Reading a Nanobody Interface on a DUF551 Domain

What should a binder offer an arginine that sits exposed on a loop, with more arginines close by and a greasy patch a short distance away? That arginine is the most distinctive feature of this site. The target is a DUF551 domain-containing protein from Alcaligenaceae, and the binder is a nanobody. The structures and binding effects described here are all predicted by computation; none has been measured. Residues are numbered sequentially along each chain.

Target sequence: MSNWQPVTTNPPAAGQYEARIQMSEGRFLPIMVRYWDGTKWYSRTGRRYTGFGNCGDLSQQSWRPIPTDGGA

Starting nanobody: EVQLVESGGGLVQPGGSLRLSCAASGGTVDDYIMGWFRQAPGKEREFVAAITMGTGYTAYADSVKGRFTISADNSKNTAYLQMNSLKPEDTAVYYCAKLNDYASFDWGQGTLVTVSS

Folding the sequences together gives this model.
């Protein structure tokens, strides 16, 4: 349940996703949470535009479903 | 516009410790990445450590793992870099960085850390 998908592939539904940006080969910034509204990426709460998925080097940006394991 | 307020730094002997602080102001109501890069004379700026404010995920450069610890006080929008077991090779200007709304970094003014006897 932890396959990372490129941001060029849209998530299947609006909602929160884990997000990751690669800095260089083998190095990543810490995992973030970002909101996909069905068309664009936003901050975790969906209240603010952020660059993840929208700007920068999209080839180094990926997302995955938030793991639901922890008790549900 | 985000402003980064840095503090800490200075001169310390090898084996010593320092703690850097960086507070972000303006527009920071969700999780966001803050951290440090450093630049020694004649070298390129290199990644040191970062944390996702809110969730607490971290990342470290291999050269500092086990010696440096990044942490956060989310109520103050402040990240801290605890630097232990400092070596002369850690001497650099340390730049606080925050990932901005354009998928690039906003940078602080830089804080000199000198590790020397």
């Amino acid at each position: 349940m932890s396959n990372w998908q490129p941001v060029t592939t849209n998530p299947p539904a609006a909602g929160q996703y884990e997000a990751r940006i690669q800095m260089s080969e083998g190095r990543f910034l810490p995992i973030m949470v970002r909101y996909w509204d069905g068309t664009k990426w936003y901050s975790r709460t969906g209240r603010r535009y952020t660059g993840f998925g929208n700007c920068g080097d999209l080839s180094q940006q990926s997302w995955r479903p938030i793991p639901t394991d922890g008790g549900a | 516009e985000v402003q980064l307020v840095e503090s800490g730094g200075g001169l310390v002997q090898p084996g010593g410790s320092l703690r850097l602080s960086c507070a972000a102001s303006g527009g920071t109501v969700d999780d966001y990445i803050m951290g440090w890069f450093r630049q020694a004379p004649g070298k390129e700026r290199e990644f040191v450590a970062a944390i996702t404010m809110g969730t607490g995920y971290t990342a470290y450069a291999d050269s500092v793992k086990g010696r440096f610890t990044i942490s956060a006080d989310n109520s103050k929008n402040t990240a801290y870099l605890q630097m232990n077991s400092l070596k002369p090779e850690d001497t650099a200007v340390y730049y606080c960085a925050k990932l901005n709304d354009y998928a690039s970094f906003d940078w602080g003014q830089g804080t000199l850390v000198t590790v020397s006897s």

The arginine is target Arg44. In the starting model, binder Asp30 forms a salt bridge with it and Asp31 packs against it, while Asp31 also pairs with target Arg34. Nearby, binder Ile33 rests on the nonpolar target residues Leu29, Pro30 and Met32. Thr52 and Tyr57, both in CDR2, reach Ile31, and Tyr57 also hydrogen-bonds to Glu18. In CDR3, Asp101 pairs with Arg48 and Ala103 touches Gly51 and Cys55. Each round below tests replacements on the incumbent, the best design so far.

1. Q: Binder Thr52, in CDR2, hydrogen-bonds through its side chain to the backbone of target Ile31 and packs on Met32. What does T52I do?

A: It scores far below the incumbent, which stays. The model no longer places residue 52 reliably. Isoleucine is nonpolar and cannot make threonine's hydrogen bond, which is the likely reason.

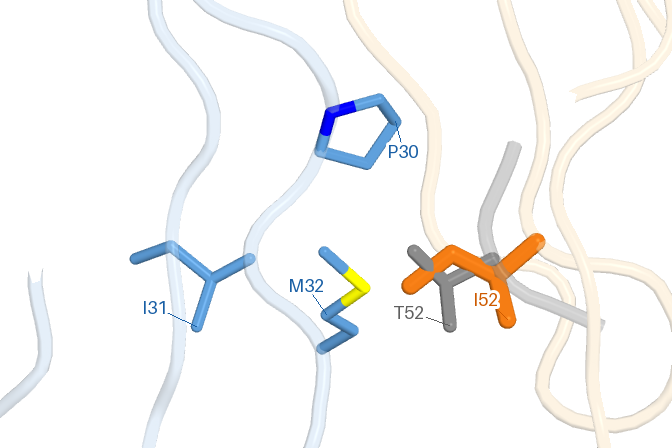
T52I in close-up, with the old side chain gray, the new one orange and target Pro30, Ile31 and Met32 blue. Throughout, dashed lines are the polar contacts of just the one model drawn; the text counts only contacts that most of the models share.

2. Q: Tyr57, also in CDR2, hydrogen-bonds to target Glu18 and packs on Ile31. What happens with Y57R?

A: Almost nothing: the score is level with the incumbent's, and Tyr57 stays. Arg57 forms a salt bridge with Glu18 and still packs on Ile31. Opposite charges suit each other, but tyrosine already uses both residues, so the exchange may simply balance out.

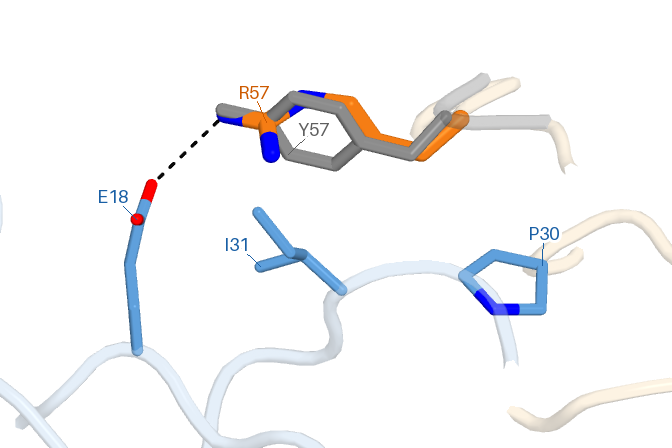
Y57R beside target Glu18, Pro30 and Ile31.

3. Q: Ala103, in CDR3, packs on target Gly51 and Cys55. Does A103V help or hurt?

A: The modelled interaction gets stronger, and Val103 is carried forward. It touches the same two residues. Valine is larger and equally nonpolar, so it probably fills the space against them better.

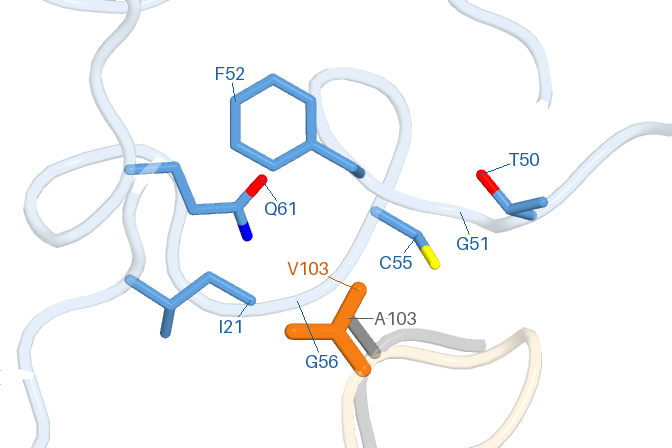
A103V with target Ile21, Thr50, Gly51, Phe52, Cys55, Gly56 and Gln61.

4. Q: Asp31, in CDR1, hydrogen-bonds to the backbone of target Val33, forms salt bridges with Arg34 and Arg44, and packs on Arg44. What does D31N cost or gain?

A: It costs a great deal: the score falls far below the incumbent's, and Asp31 stays. No trustworthy placement emerges for Asn31. Asparagine is close in size but uncharged, so losing the attraction to two arginines is the likely cause.

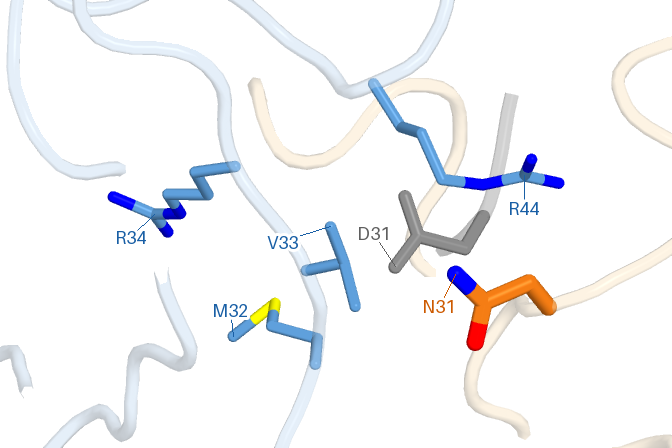
D31N facing target Met32, Val33, Arg34 and Arg44.

5. Q: Y57R returns, now with Val103 in place. Tyr57 has the same hydrogen bond to target Glu18 and the same packing on Ile31. Does the new background matter?

A: Not noticeably. The design ranks alongside the incumbent, which is kept. Arg57 again pairs with Glu18 and packs on Ile31, consistent with one good polar contact being traded for another.

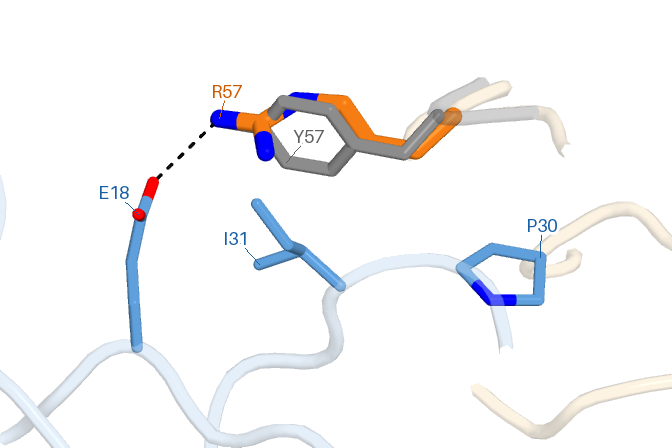
Y57R, modelled with Val103 present, near target Glu18, Pro30 and Ile31.

6. Q: Thr52 still bonds to the backbone of target Ile31 and packs on Met32. Valine has nearly threonine's shape but no hydroxyl. How does T52V fare?

A: The modelled interaction gets far weaker, and Thr52 remains. Residue 52 loses its dependable position in the model. Because the size barely changes, the missing hydroxyl is the natural suspect.

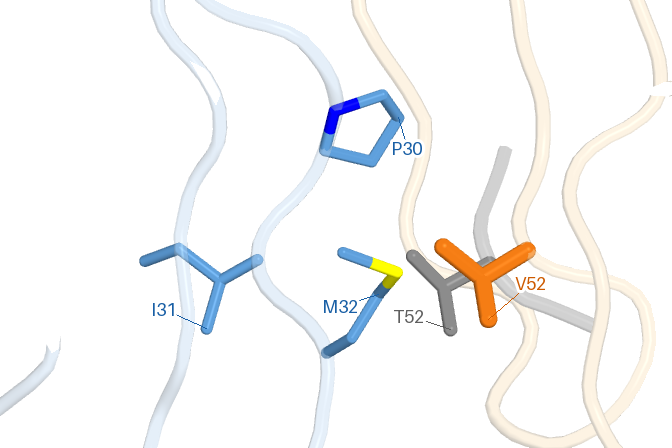
T52V beside target Pro30, Ile31 and Met32.

7. Q: Three replacements arrive together: D31R + T52S + V103I. The old residues touch target Val33, Arg34 and Arg44 (Asp31), Ile31 and Met32 (Thr52), and Gly51 and Cys55 (Val103). What is the combined effect?

A: The trio scores far below the incumbent, and none is kept. The model gives no dependable contacts at any of the three positions. Arg31 would put positive charge near target arginines, a plausible problem, but the round cannot divide the blame.

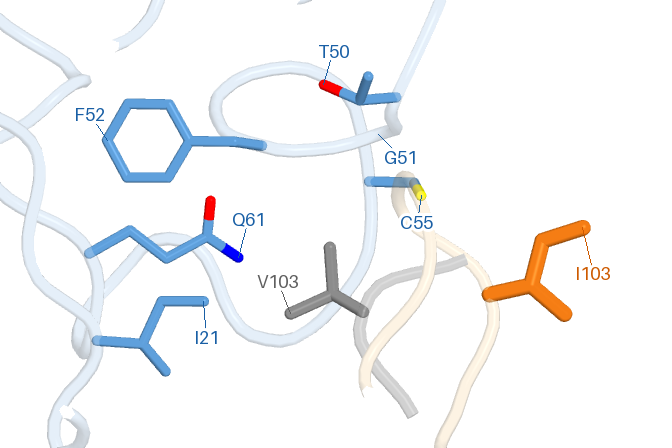
V103I laid onto the earlier design's pose, with target Ile21, Thr50, Gly51, Phe52, Cys55 and Gln61.

8. Q: Now I33N + I51L + Y57R. Ile33 packs on target Leu29, Pro30 and Met32; Ile51 only grazes Pro30; Tyr57 contacts Glu18 and Ile31. Does the set hold up?

A: The modelled interaction gets weaker, though not drastically, and the incumbent stands. Asn33 keeps Leu29 and Met32 and hydrogen-bonds to the backbone of Pro30; Leu51 still only grazes Pro30; Arg57 pairs with Glu18. Binder Leu99 gains packing on Met32, but Asp31 loses its salt bridge with Arg34, and contacts from Asp30 to Thr45 and Asp101 to Gly51 also go. Polar Asn33 may suit the greasy patch poorly, but the replacements are not separated.

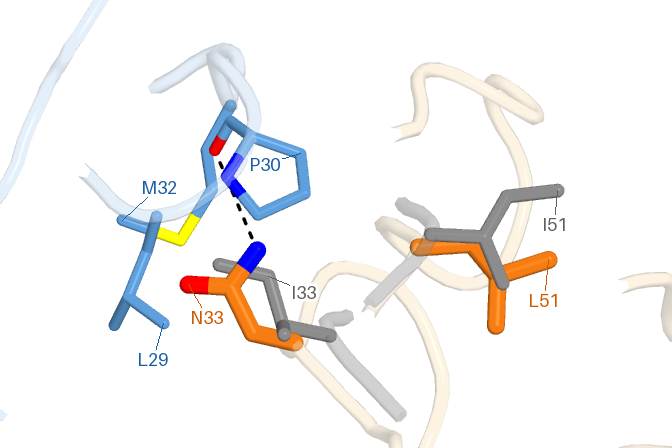
I33N and I51L near target Leu29, Pro30 and Met32.

9. Q: Next, D31A + I51M + L99F. Asp31 holds target Val33, Arg34 and Arg44; Ile51 brushes Pro30; Leu99 lightly meets Ile21, Leu29 and Met32. What follows?

A: This design lands far below the incumbent, which is unchanged. None of the three new residues has a reliable placement. Alanine removes the charge that faced the arginines, a likely contributor, though the other two replacements may share in the loss.

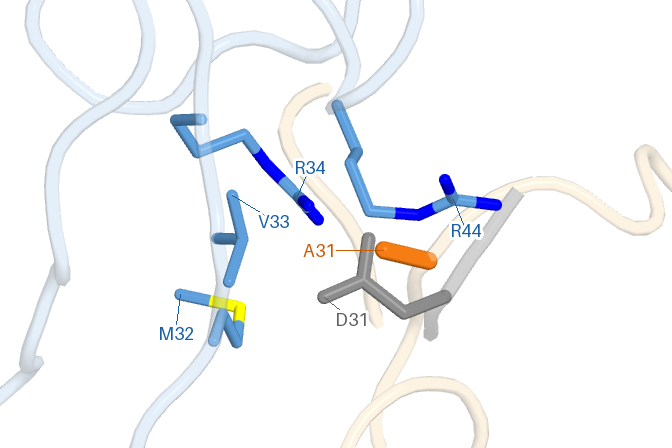
D31A laid onto the earlier design's pose, with target Met32, Val33, Arg34 and Arg44.

10. Q: What of D31F + Y57V + V103Y? The outgoing residues are Asp31 on target Val33, Arg34 and Arg44, Tyr57 on Glu18 and Ile31, and Val103 on Gly51 and Cys55.

A: Again the score is far lower, and all three are dropped. The model cannot settle their contacts. Phe31 and Val57 both give up polar partners, which may matter, but no single replacement can be held responsible.

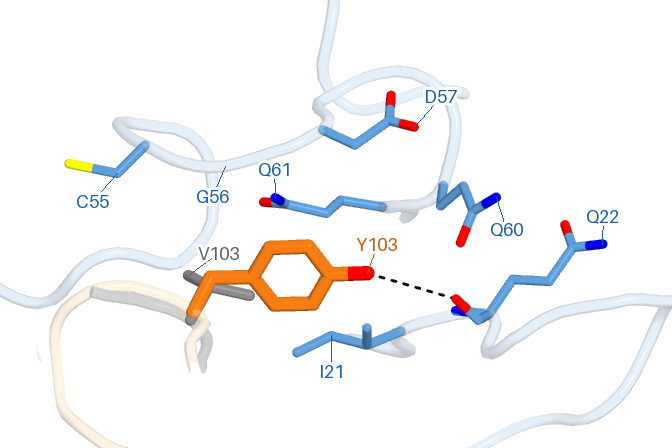
V103Y near target Ile21, Gln22, Cys55, Gly56, Asp57, Gln60 and Gln61.

11. Q: Ile33 packs on target Leu29, Pro30 and Met32. What if I33R puts a long, charged side chain there?

A: The modelled interaction gets far weaker, and Ile33 stays. No dependable pose appears for Arg33. A positive charge probably sits badly among nonpolar neighbors.

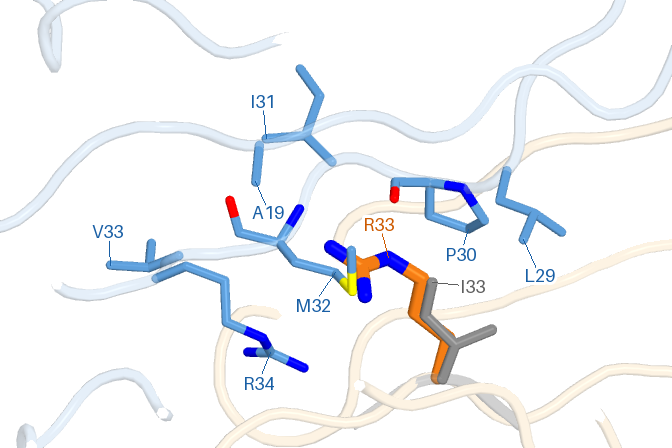
I33R laid onto the earlier design's pose, with target Ala19, Leu29, Pro30, Ile31, Met32, Val33 and Arg34.

12. Q: Val29, in CDR1, has no steady contact with the target. Can V29D find it one?

A: It can, yet the score does not really move, and Val29 stays. Asp29 forms a salt bridge with target Arg47, and binder Leu99 now packs on Leu29. Meanwhile Asp31 loses its salt bridge with Arg44, so gain and loss may cancel.

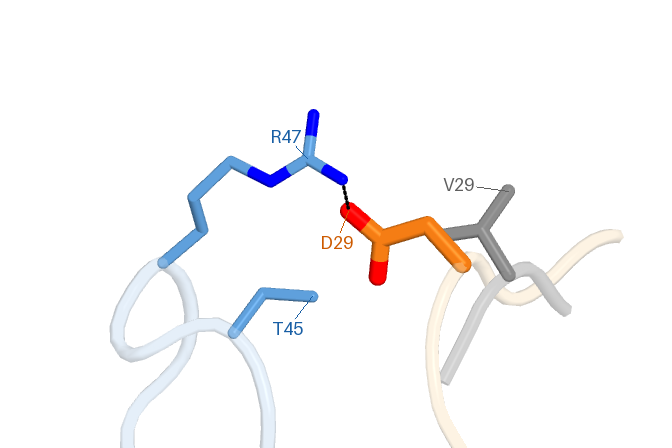
V29D with target Thr45 and Arg47.

13. Q: V29D comes back with company: V29D + D30E + Y57R. Val29 has no steady contact; Asp30 packs on and hydrogen-bonds to target Ser43 and Thr45; Tyr57 contacts Glu18 and Ile31. Does the trio add up?

A: It scores above the incumbent, and all three are carried forward. Asp29 forms a salt bridge with Arg47 and a hydrogen bond from its own backbone to Arg44. Glu30 keeps its contacts and adds a side-chain bond to the backbone of Arg44; Arg57 pairs with Glu18. Asp31 again loses its salt bridge with Arg44. V29D and Y57R each made little difference alone and D30E has not been tried alone, so the credit stays with the group.

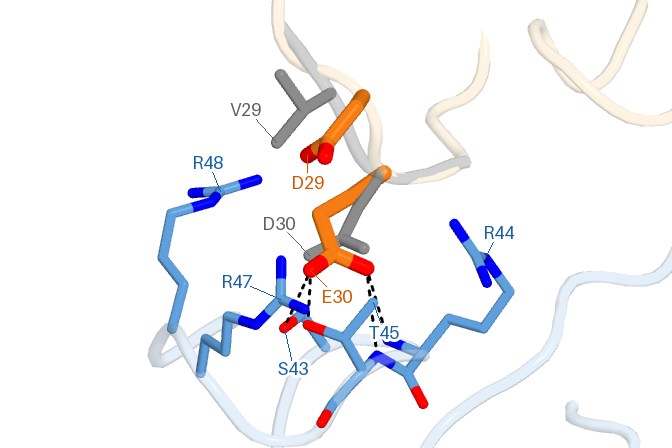
V29D and D30E with target Ser43, Arg44, Thr45, Arg47 and Arg48.

14. Q: Phenylalanine is nonpolar, like isoleucine, but bulkier. With Ile33 packed on target Leu29, Pro30 and Met32, is I33F tolerated?

A: No; it falls far below the incumbent, and Ile33 is retained. Phe33 has no reliable position in the model. Its greater bulk is the likely difficulty, since its polarity suits the patch.

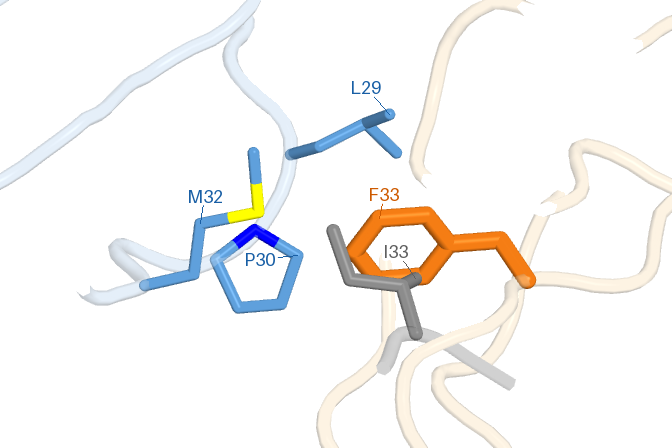
I33F with target Leu29, Pro30 and Met32.

15. Q: D31N is tried once more, now beside Asp29, Glu30 and Arg57. Asp31 packs on target Met32, hydrogen-bonds to the backbone of Val33 and forms a salt bridge with Arg34. Does the answer from round 4 still hold?

A: It reverses: the modelled interaction gets stronger, and Asn31 is carried forward. Asn31 keeps the bond to Val33, hydrogen-bonds to Arg34 through both backbone and side chain, and packs on Arg44. Asp29 now pairs with Arg48. Perhaps the neighboring acids supply enough negative charge for residue 31 to do without its own.

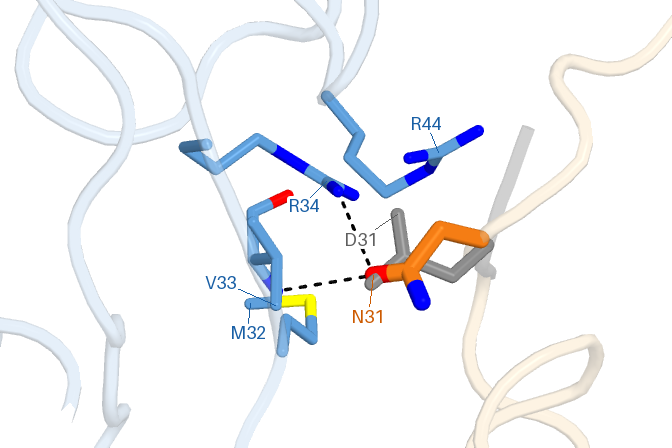
D31N, modelled beside Asp29 and Glu30, with target Met32, Val33, Arg34 and Arg44.

16. Q: Ile51, in CDR2, only grazes target Pro30. Does the slightly smaller valine of I51V change anything?

A: Hardly: it ranks level with the incumbent, and Ile51 stays. Val51 grazes Pro30 in the same way. So small a change at so light a contact plausibly has little effect.

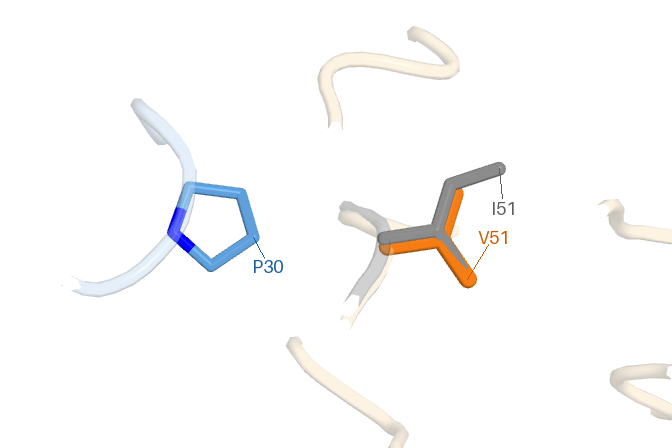
I51V beside target Pro30.

The overall best is therefore the design from round 15, carrying V29D + D30E + D31N + Y57R + A103V. Its predicted binding is far stronger than the starting design's.

Final nanobody: EVQLVESGGGLVQPGGSLRLSCAASGGTDENYIMGWFRQAPGKEREFVAAITMGTGRTAYADSVKGRFTISADNSKNTAYLQMNSLKPEDTAVYYCAKLNDYVSFDWGQGTLVTVSS

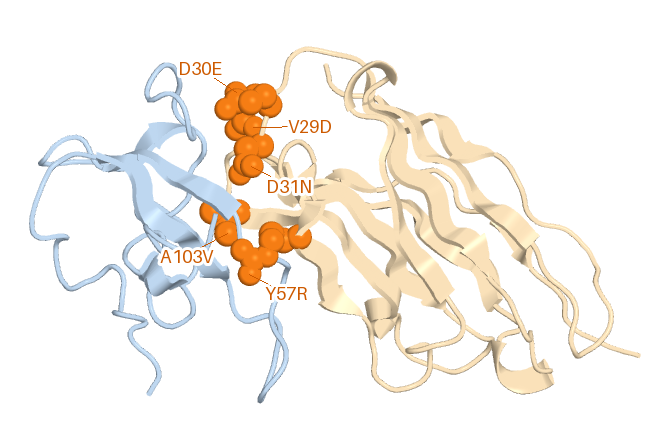
The whole final complex, target pale blue and binder pale orange, with the side chains that differ from the start as orange spheres.

What does this target want from a binder? The predictions favor acids in CDR1 facing the arginines: in the final model, Asp29 pairs with target Arg48 and Glu30 with Arg44, though their benefit appears only in combination. Residue 31 depends on its surroundings. Aspartate is favored beside Val29 and Asp30, asparagine beside Asp29 and Glu30. Arginine, alanine and phenylalanine there appear only in groups that score far lower, so they are doubtful rather than excluded.

Position 33 calls for a compact nonpolar side chain against Leu29, Pro30 and Met32. Arginine and phenylalanine both fare far worse, and asparagine belongs to a weaker group. Position 52 favors threonine, whose hydroxyl reaches the backbone of Ile31; isoleucine and valine lose that bond, while serine is untested on its own.

At position 57, tyrosine and arginine both serve Glu18 about equally well when exchanged alone. Position 103 favors valine over alanine beside Gly51 and Cys55, with larger residues tried only in mixed groups. Position 51 matters little between isoleucine and valine. Asp101, paired with Arg48 in the final model, is never varied, so its importance remains an expectation. Above all, the predictions advise against leaving the arginines without acidic partners, and against putting charge or excess bulk on the greasy patch.